Interviewer: The nanobody covers a mostly greasy patch on its target, formed by helices and an edge of strand, with charged residues around it. The target is a DUF5615 family PIN-like protein from Cyanophyceae, and the sequence may be one domain of it. Residues are numbered sequentially along each chain, not by an antibody scheme.

Target: MVWQEVCAEKRFFITLDLDFSDVRRFPPGTHPGILLLRSRNRSRQAVLEILTRVVNEQSLTALKGCLVVADEIQTRIRRPLQNP

Starting nanobody: QVQLQESGGGLEQAGDSLRLSCAASGLTSSIFLDGWFRQAPGKEREFVAYIDENGGFTYYTNSVKGRFTISRDNAKNTVYLQMNSLKPEDTAVYYCARRNLRPIGGFLALDEYWGQGTQVTVSS

Co-folded model of the target and the binder:
Amino acid sequence: MVWQEVCAEKRFFITLDLDFSDVRRFPPGTHPGILLLRSRNRSRQAVLEILTRVVNEQSLTALKGCLVVADEIQTRIRRPLQNP
Amino acid sequence: QVQLQESGGGLEQAGDSLRLSCAASGLTSSIFLDGWFRQAPGKEREFVAYIDENGGFTYYTNSVKGRFTISRDNAKNTVYLQMNSLKPEDTAVYYCARRNLRPIGGFLALDEYWGQGTQVTVSS
């Protein structure tokens, strides 16, 4: 139910729920794009720093359909593969 | 919906200063980032600076640090970009943007709004 609402919104989404790292359940290219935050520090400042780093390294258009996993240091991007 | 209108662009000489304004209308969520982006001819749009809704968080791309300052006046619902020590490579169309963080079902949806841009030209 919530997942269907997420996909229907066609918006880039942010979550802390590690279940969305499972690309077999949530394949890149089947959703609008997700940033999964793996931050231990959940303060507003820490979240904004990670978010701004991610969107500065890549445009939101370039991240469409991607699973982006980021913490305070690293950003990892799983892109839609051969068939977007 | 949020509407954004930039102003203050123009033709400047290298070393000059210029201040851009972005007037926002429409109510938005309590959490958002306002920013400036720019697009030089033949290039992709690039990030310049962000400021949060109360001004406590600012963030700049490396090429403008120490030269550009983002600020806001919430009484006027306006964001500013003060551009000092202008260089020819700062020549671009400058866009204002707002990114709202809207809660939905345990997620935060990222809503994005753009202005139409204002031209800044810096002659060598």
């Amino acid at each position: 139910m919530v997942w269907q609402e997420v996909c229907a919104e066609k918006r880039f989404f942010i979550t802390l729920d590690l279940d969305f790292s499972d690309v077999r359940r949530f394949p890149p290219g089947t959703h609008p794009g997700i940033l999964l935050l793996r931050s231990r520090n959940r303060s507003r400042q820490a979240v904004l720093e990670i978010l701004t780093r991610v969107v500065n390294e890549q445009s939101l258009t370039a991240l469409k359909g991607c699973l982006v996993v980021a913490d305070e240091i690293q950003t990892r991007i799983r892109r839609p593969l051969q068939n977007p | 919906q949020v509407q954004l209108q930039e102003s203050g662009g123009g033709l400047e000489q290298a070393g000059d200063s210029l201040r851009l304004s972005c007037a926002a209308s429409g109510l938005t969520s309590s959490i958002f980032l306002d920013g400036w982006f720019r697009q030089a001819p033949g290039k992709e749009r690039e990030f310049v600076a962000y400021i949060d809704e109360n001004g406590g968080f600012t963030y700049y791309t490396n090429s403008v640090k120490g030269r550009f300052t983002i600020s806001r006046d919430n009484a006027k619902n306006t964001v500013y970009l003060q551009m000092n020590s202008l260089k020819p490579e700062d020549t671009a169309v400058y866009y204002c943007a707002r990114r709202n963080l809207r809660p939905i079902g345990g997620f935060l949806a990222l809503d994005e709004y753009w202005g139409q841009g204002t031209q800044v030209t810096v002659s060598s």

What holds the two together at the outset?

Designer: Mainly CDR3, the binder's longest loop. Its F107 sits among the target's W3, V6, F13, T15 and F20, while L108 and L110 form backbone hydrogen bonds with I14 and F12. Around that core, binder D111 pairs with target R11, and R102 with E9. CDR2 covers a helix: D52 and E53 form salt bridges with R44, and F57 lies over Q45, L48, E49 and T52. All of this, structures and outcomes alike, is computed by a prediction model, and no experiment has checked it.

Interviewer: Take two CDR3 mutations together, R99Y+L108R. R99 lies against the target's V55, and L108 is at I14.

Designer: That variant is predicted to impair binding, so the template stays as it is. R108 keeps the backbone bond with I14, but Y99 leaves V55 and only grazes L60. Binder L101 also loses L51, although F32 gains L48 and L51. A charged side chain beside oily I14 is a plausible cost, but the pair can't be separated.

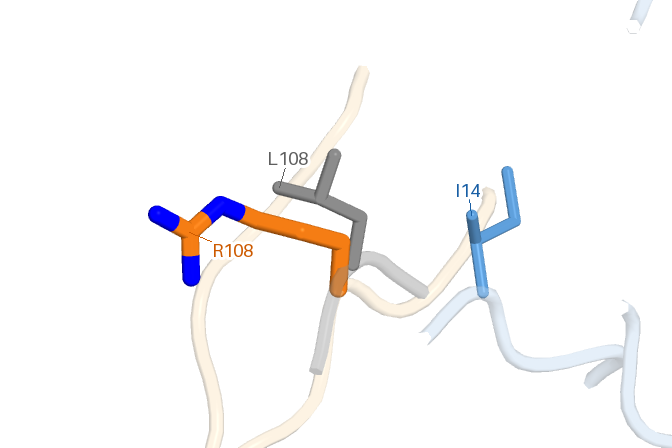
L108R beside the target's I14, with the old side chain in gray, the new one in orange and the target in blue. In every panel, a dashed line is a polar contact in that particular model; only those that persist from model to model count as bonds in the text.

Interviewer: Next, A109Y alone. A109 is a small CDR3 residue touching the target's F13.

Designer: It is predicted to impair binding, and the template is unchanged. The model doesn't place Y109 with confidence, so the contacts can't explain the result. All that is clear is that a small side chain becomes a large aromatic one.

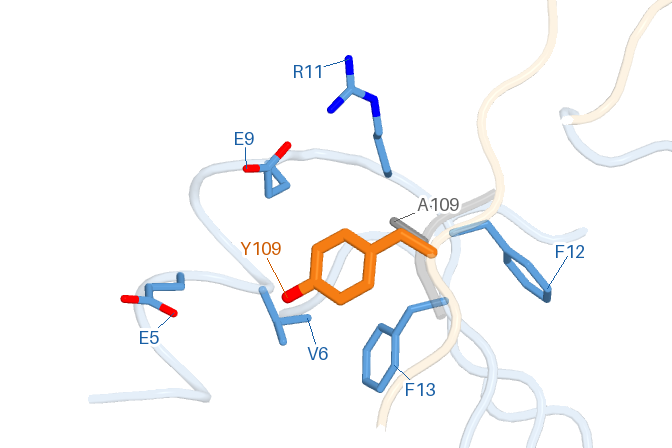
A109Y, with the target's E5, V6, E9, R11, F12 and F13.

Interviewer: What about G105P+F107Y, which changes the central phenylalanine and a nearby glycine?

Designer: Predicted to impair binding, so neither mutation is kept. G105 has only a light contact with V2, while F107 fills the pocket around W3, V6, F13, T15 and F20. Neither new side chain has a reliable position. Tyrosine brings a polar hydroxyl to a greasy site and proline stiffens the loop; either could contribute.

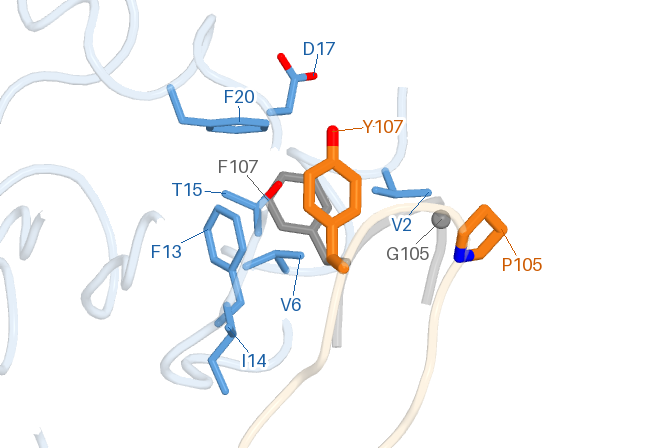
G105P and F107Y, with the target's V2, V6, F13, I14, T15, D17 and F20.

Interviewer: Moving to CDR2, Y59Q. Y59 is at the edge, lightly touching the target's T52 and N56.

Designer: This one is predicted to improve binding, and Q59 joins the template. The glutamine makes a hydrogen bond to T52 where the tyrosine had only loose contact. A polar side chain probably suits this polar spot better.

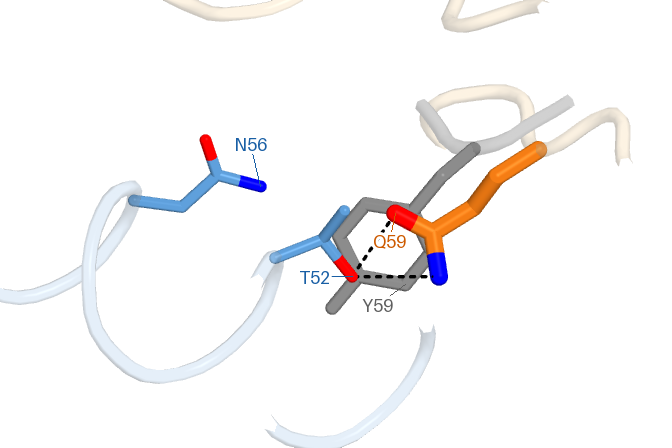
Y59Q, with the target's T52 and N56.

Interviewer: Back to L108, this time with proline: L108P.

Designer: Binding is predicted to be strongly impaired, and L108 stays. The leucine's backbone bond with I14 is no longer seen, and P108 has no dependable placement. Proline is rigid and less able to form backbone hydrogen bonds, which probably hurts where the loop pairs with a strand.

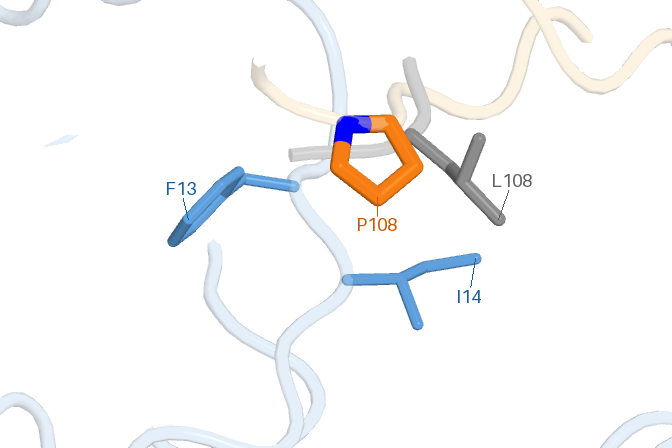
L108P, with the target's F13 and I14.

Interviewer: Now R99Y returns, paired with G106R. G106 is a CDR3 glycine just brushing the target's T15.

Designer: The pair is predicted to improve binding, and both mutations enter the template. R106 forms a salt bridge with D17, where glycine had no side chain to offer. Y99 exchanges V55 for L60, while A109 and D111 now pack against R11. The new charge pairing is a likely contributor, but no variant tests either mutation alone.

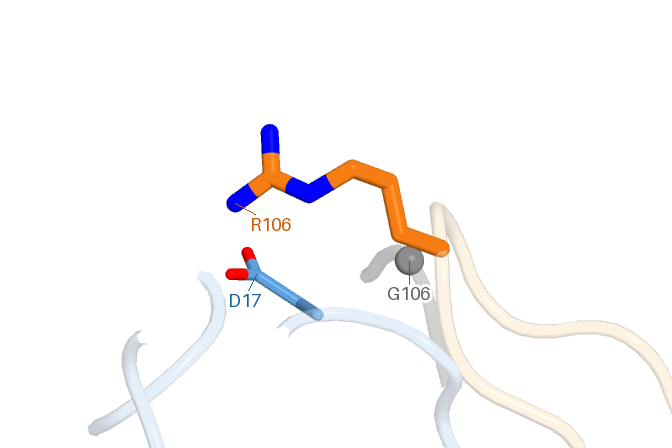
G106R, with the target's D17.

Interviewer: F107L trims the central aromatic to a smaller greasy side chain. How does it do?

Designer: It is predicted to leave binding about unchanged, so F107 remains. L107 still reaches V6, F13, T15 and F20, losing only V2, and neighboring L110 gains I14. The site apparently accepts either side chain because both are nonpolar.

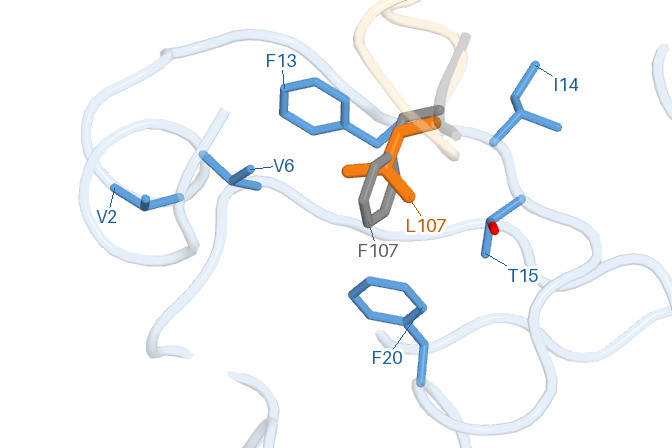
F107L, with the target's V2, V6, F13, I14, T15 and F20.

Interviewer: A109Y again, now on a template carrying Q59, Y99 and R106. A109 touches R11 and F13 here.

Designer: Here it is predicted to improve binding, and Y109 is carried forward. The tyrosine keeps R11 and F13 and adds E9. Elsewhere, L108 packs on I14, Y99 returns from L60 to V55, and the side chain of E112 bonds to the backbone of L60; D111 loses its packing on R11. The larger side chain probably covers more surface. The same mutation fared worse earlier, so its value seems to depend on its neighbors, though the contacts don't show which ones.

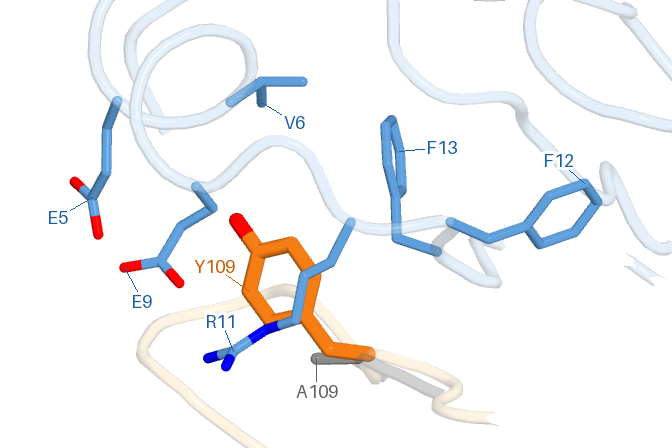
A109Y in the later template, with the target's E5, V6, E9, R11, F12 and F13.

Interviewer: G105V+E112G comes next. G105 has no steady contact, while E112 packs on the target's S59 and L60 and bonds to L60's backbone.

Designer: Binding is predicted to be strongly impaired; both original residues stay. Neither replacement is placed confidently. Glycine has no side chain with which to keep E112's contacts, a probable part of the loss, but V105 changes at the same time and its share is unknown.

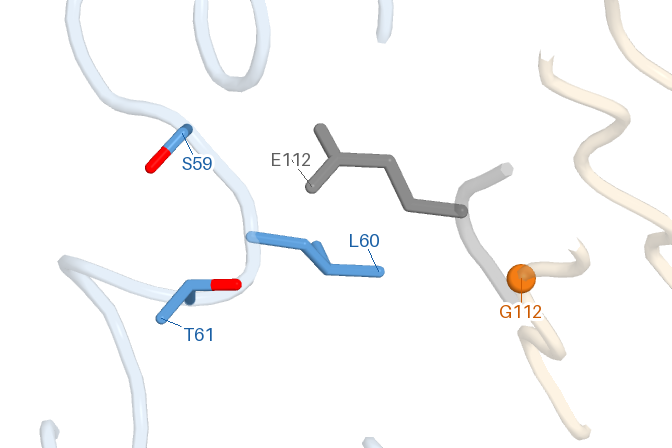
E112G, with the target's S59, L60 and T61.

Interviewer: What if L110 becomes larger, as L110F? It packs on the target's F12, L51 and L60.

Designer: That is predicted to impair binding, and L110 is retained. F110 keeps the backbone bond with F12 and all the old packing, and even adds I14 and V55. The listed contacts therefore don't explain the loss. Extra bulk may fit poorly, but that is only a guess.

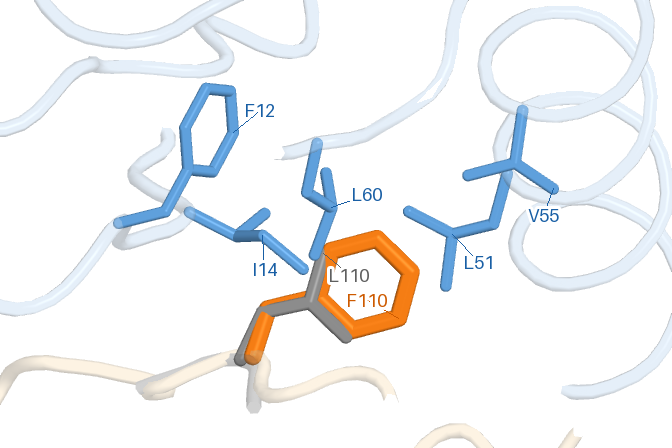
L110F, with the target's F12, I14, L51, V55 and L60.

Interviewer: F107L comes back, now together with L108F. What does the pair do?

Designer: It is predicted to improve binding, so L107 and F108 both join the template. L107 drops V6 but gains W3, and F108 keeps both its packing and its backbone bond at I14. Nearby, L101 reaches I14, I104 reaches V6, and R106's backbone bonds to T15. Since F107L alone changes little on an earlier template, L108F may matter more, perhaps through its larger nonpolar surface.

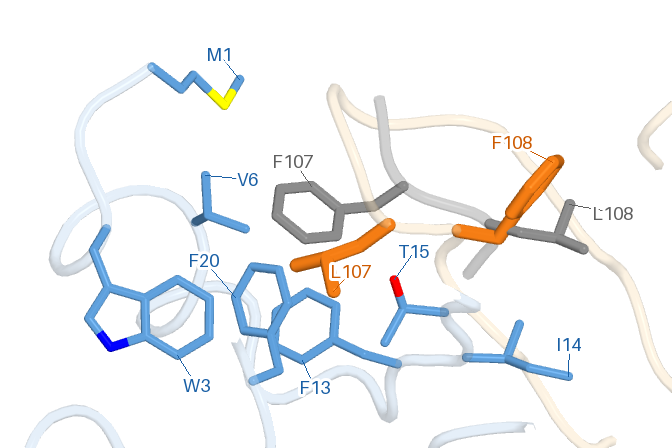
F107L and L108F, with the target's M1, W3, V6, F13, I14, T15 and F20.

Interviewer: Y109L+D111E changes an aromatic and lengthens an acid. Y109 touches V6, E9, R11 and F13; D111 pairs with R11.

Designer: A strong impairment of binding is predicted, and the template keeps Y109 and D111. L109 loses V6 and E9, as might be expected of a smaller side chain. E111 still pairs with R11, so the salt bridge isn't what disappears. I104, L107 and F108 each lose a contact too, and the two mutations can't be judged apart.

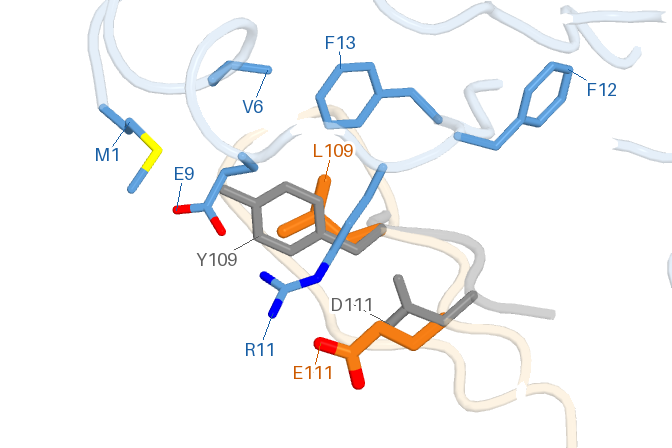
Y109L and D111E, with the target's M1, V6, E9, R11, F12 and F13.

Interviewer: In CDR2, consider Y50I+D52Y. Y50 packs on T52 and N56 and bonds to N56; D52 pairs with R44.

Designer: Together they are predicted to impair binding, so neither is adopted. I50 keeps only T52, since it has no polar group to bond with N56. Y52 gives up the R44 salt bridge for packing on Q45, L48 and E49 and a bond to E49's backbone. F57 and Q59 also lose contacts with the helix. The new packing apparently doesn't compensate.

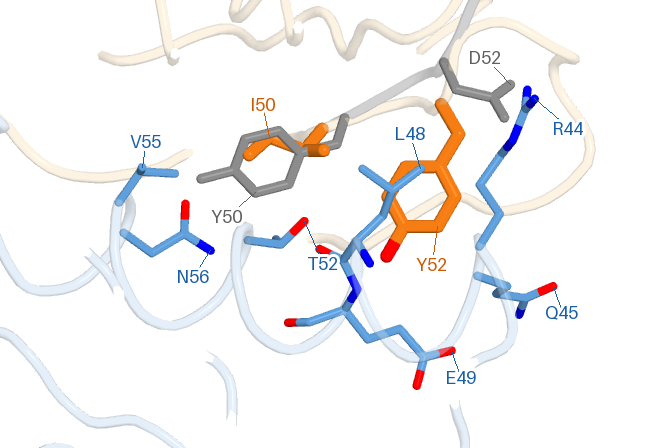
Y50I and D52Y, with the target's R44, Q45, L48, E49, T52, V55 and N56.

Interviewer: F108L+L110M returns one position to leucine and makes its neighbor methionine. Does that work?

Designer: It is predicted to impair binding strongly, and F108 and L110 stay. Both new residues keep their predecessors' packing and backbone bonds, so the direct contacts don't account for the size of the drop. Around them, I104 loses V6, L101 trades I14 for L51, and R106's backbone bond to T15 disappears.

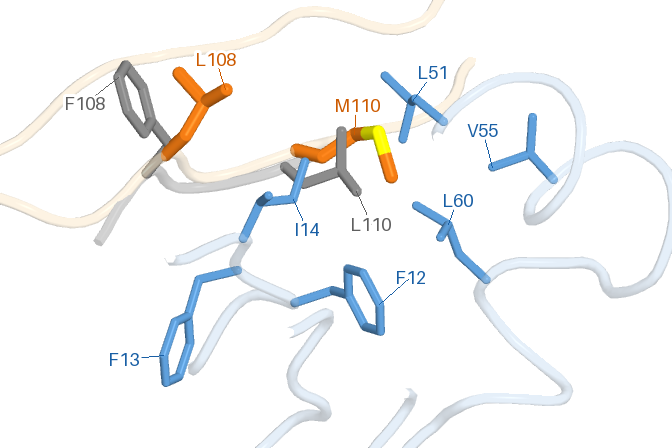
F108L and L110M, with the target's F12, F13, I14, L51, V55 and L60.

Interviewer: Y109H keeps a ring at that position, but a smaller and more polar one.

Designer: It is predicted to impair binding, leaving Y109 in the template. H109 holds E9, R11 and F13 but loses V6, and L110 loses L51. The smaller, more polar ring is probably a poorer match for the greasy part of this site.

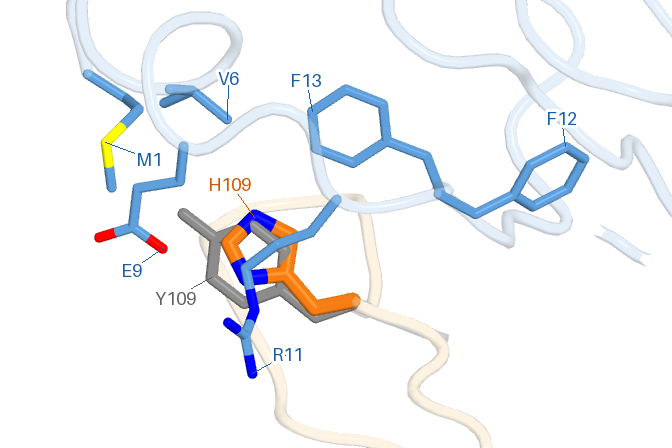
Y109H, with the target's M1, V6, E9, R11, F12 and F13.

Interviewer: E53R+D111Y removes two acids, one facing the target's R44 and one facing R11.

Designer: Binding is predicted to be strongly impaired, so both acids stay. R53 loses the salt bridge and merely grazes R44, a residue of the same charge. Y111 packs on R11 and bonds to E9, but can't replace the charge pairing. Y109 gains a bond to V6's backbone, yet losing two salt bridges is the likelier influence on the result.

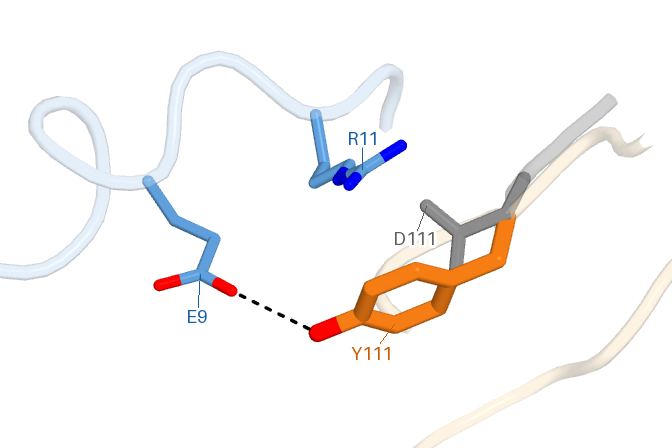
D111Y, with the target's E9 and R11.

Interviewer: And F57L+Y99D? F57 packs on Q45, L48, E49 and T52, and Y99 on V55.

Designer: Also predicted to impair binding strongly; the template keeps F57 and Y99. Neither new side chain is placed confidently. Leucine loses the aromatic ring, and aspartate puts a charge near oily V55, so either could hurt, but the pair leaves their shares unresolved.

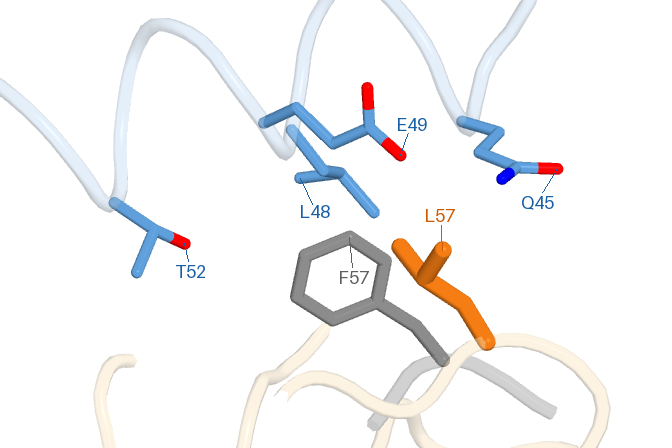
F57L, with the target's Q45, L48, E49 and T52.

Interviewer: Which design finishes as the best?

Designer: The template carrying Y59Q+R99Y+G106R+F107L+L108F+A109Y. It is predicted to improve binding strongly over the starting nanobody, with a confidently modelled interface.

Final nanobody: QVQLQESGGGLEQAGDSLRLSCAASGLTSSIFLDGWFRQAPGKEREFVAYIDENGGFTQYTNSVKGRFTISRDNAKNTVYLQMNSLKPEDTAVYYCARYNLRPIGRLFYLDEYWGQGTQVTVSS

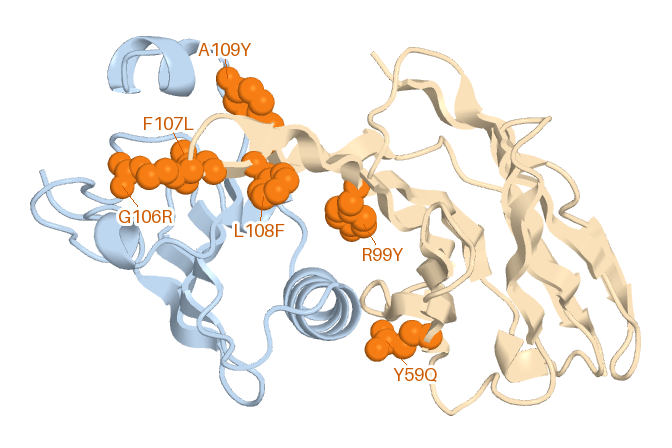
The whole final complex, with the target in pale blue, the binder in pale orange and the side chains that differ from the start as orange spheres.

Interviewer: So what does this target want from a binder?

Designer: The predictions favor a nonpolar CDR3 core against the strand. Position 107 takes leucine or phenylalanine, 108 looks best as phenylalanine, and 110 favors leucine over phenylalanine. Proline at 108 is the clearest thing to avoid; arginine there also looks poor, though it was paired with R99Y. At 109, tyrosine is favored over histidine in the later template, but it needs the right surroundings.

Around that core, charge should be matched. Acids at 52 and 53 suit the target's R44, aspartate at 111 suits R11, and arginine at 106 meets D17 and, in the final model, D19. Replacing those acids is predicted to hurt, though always alongside another mutation. On the helix, glutamine at 59 is favored on its own evidence, while Y50, F57, Y99 and E112 look worth keeping, with less certainty because each was changed only in pairs. Added contacts alone aren't a safe guide: L110F gains some and is still predicted to bind less well.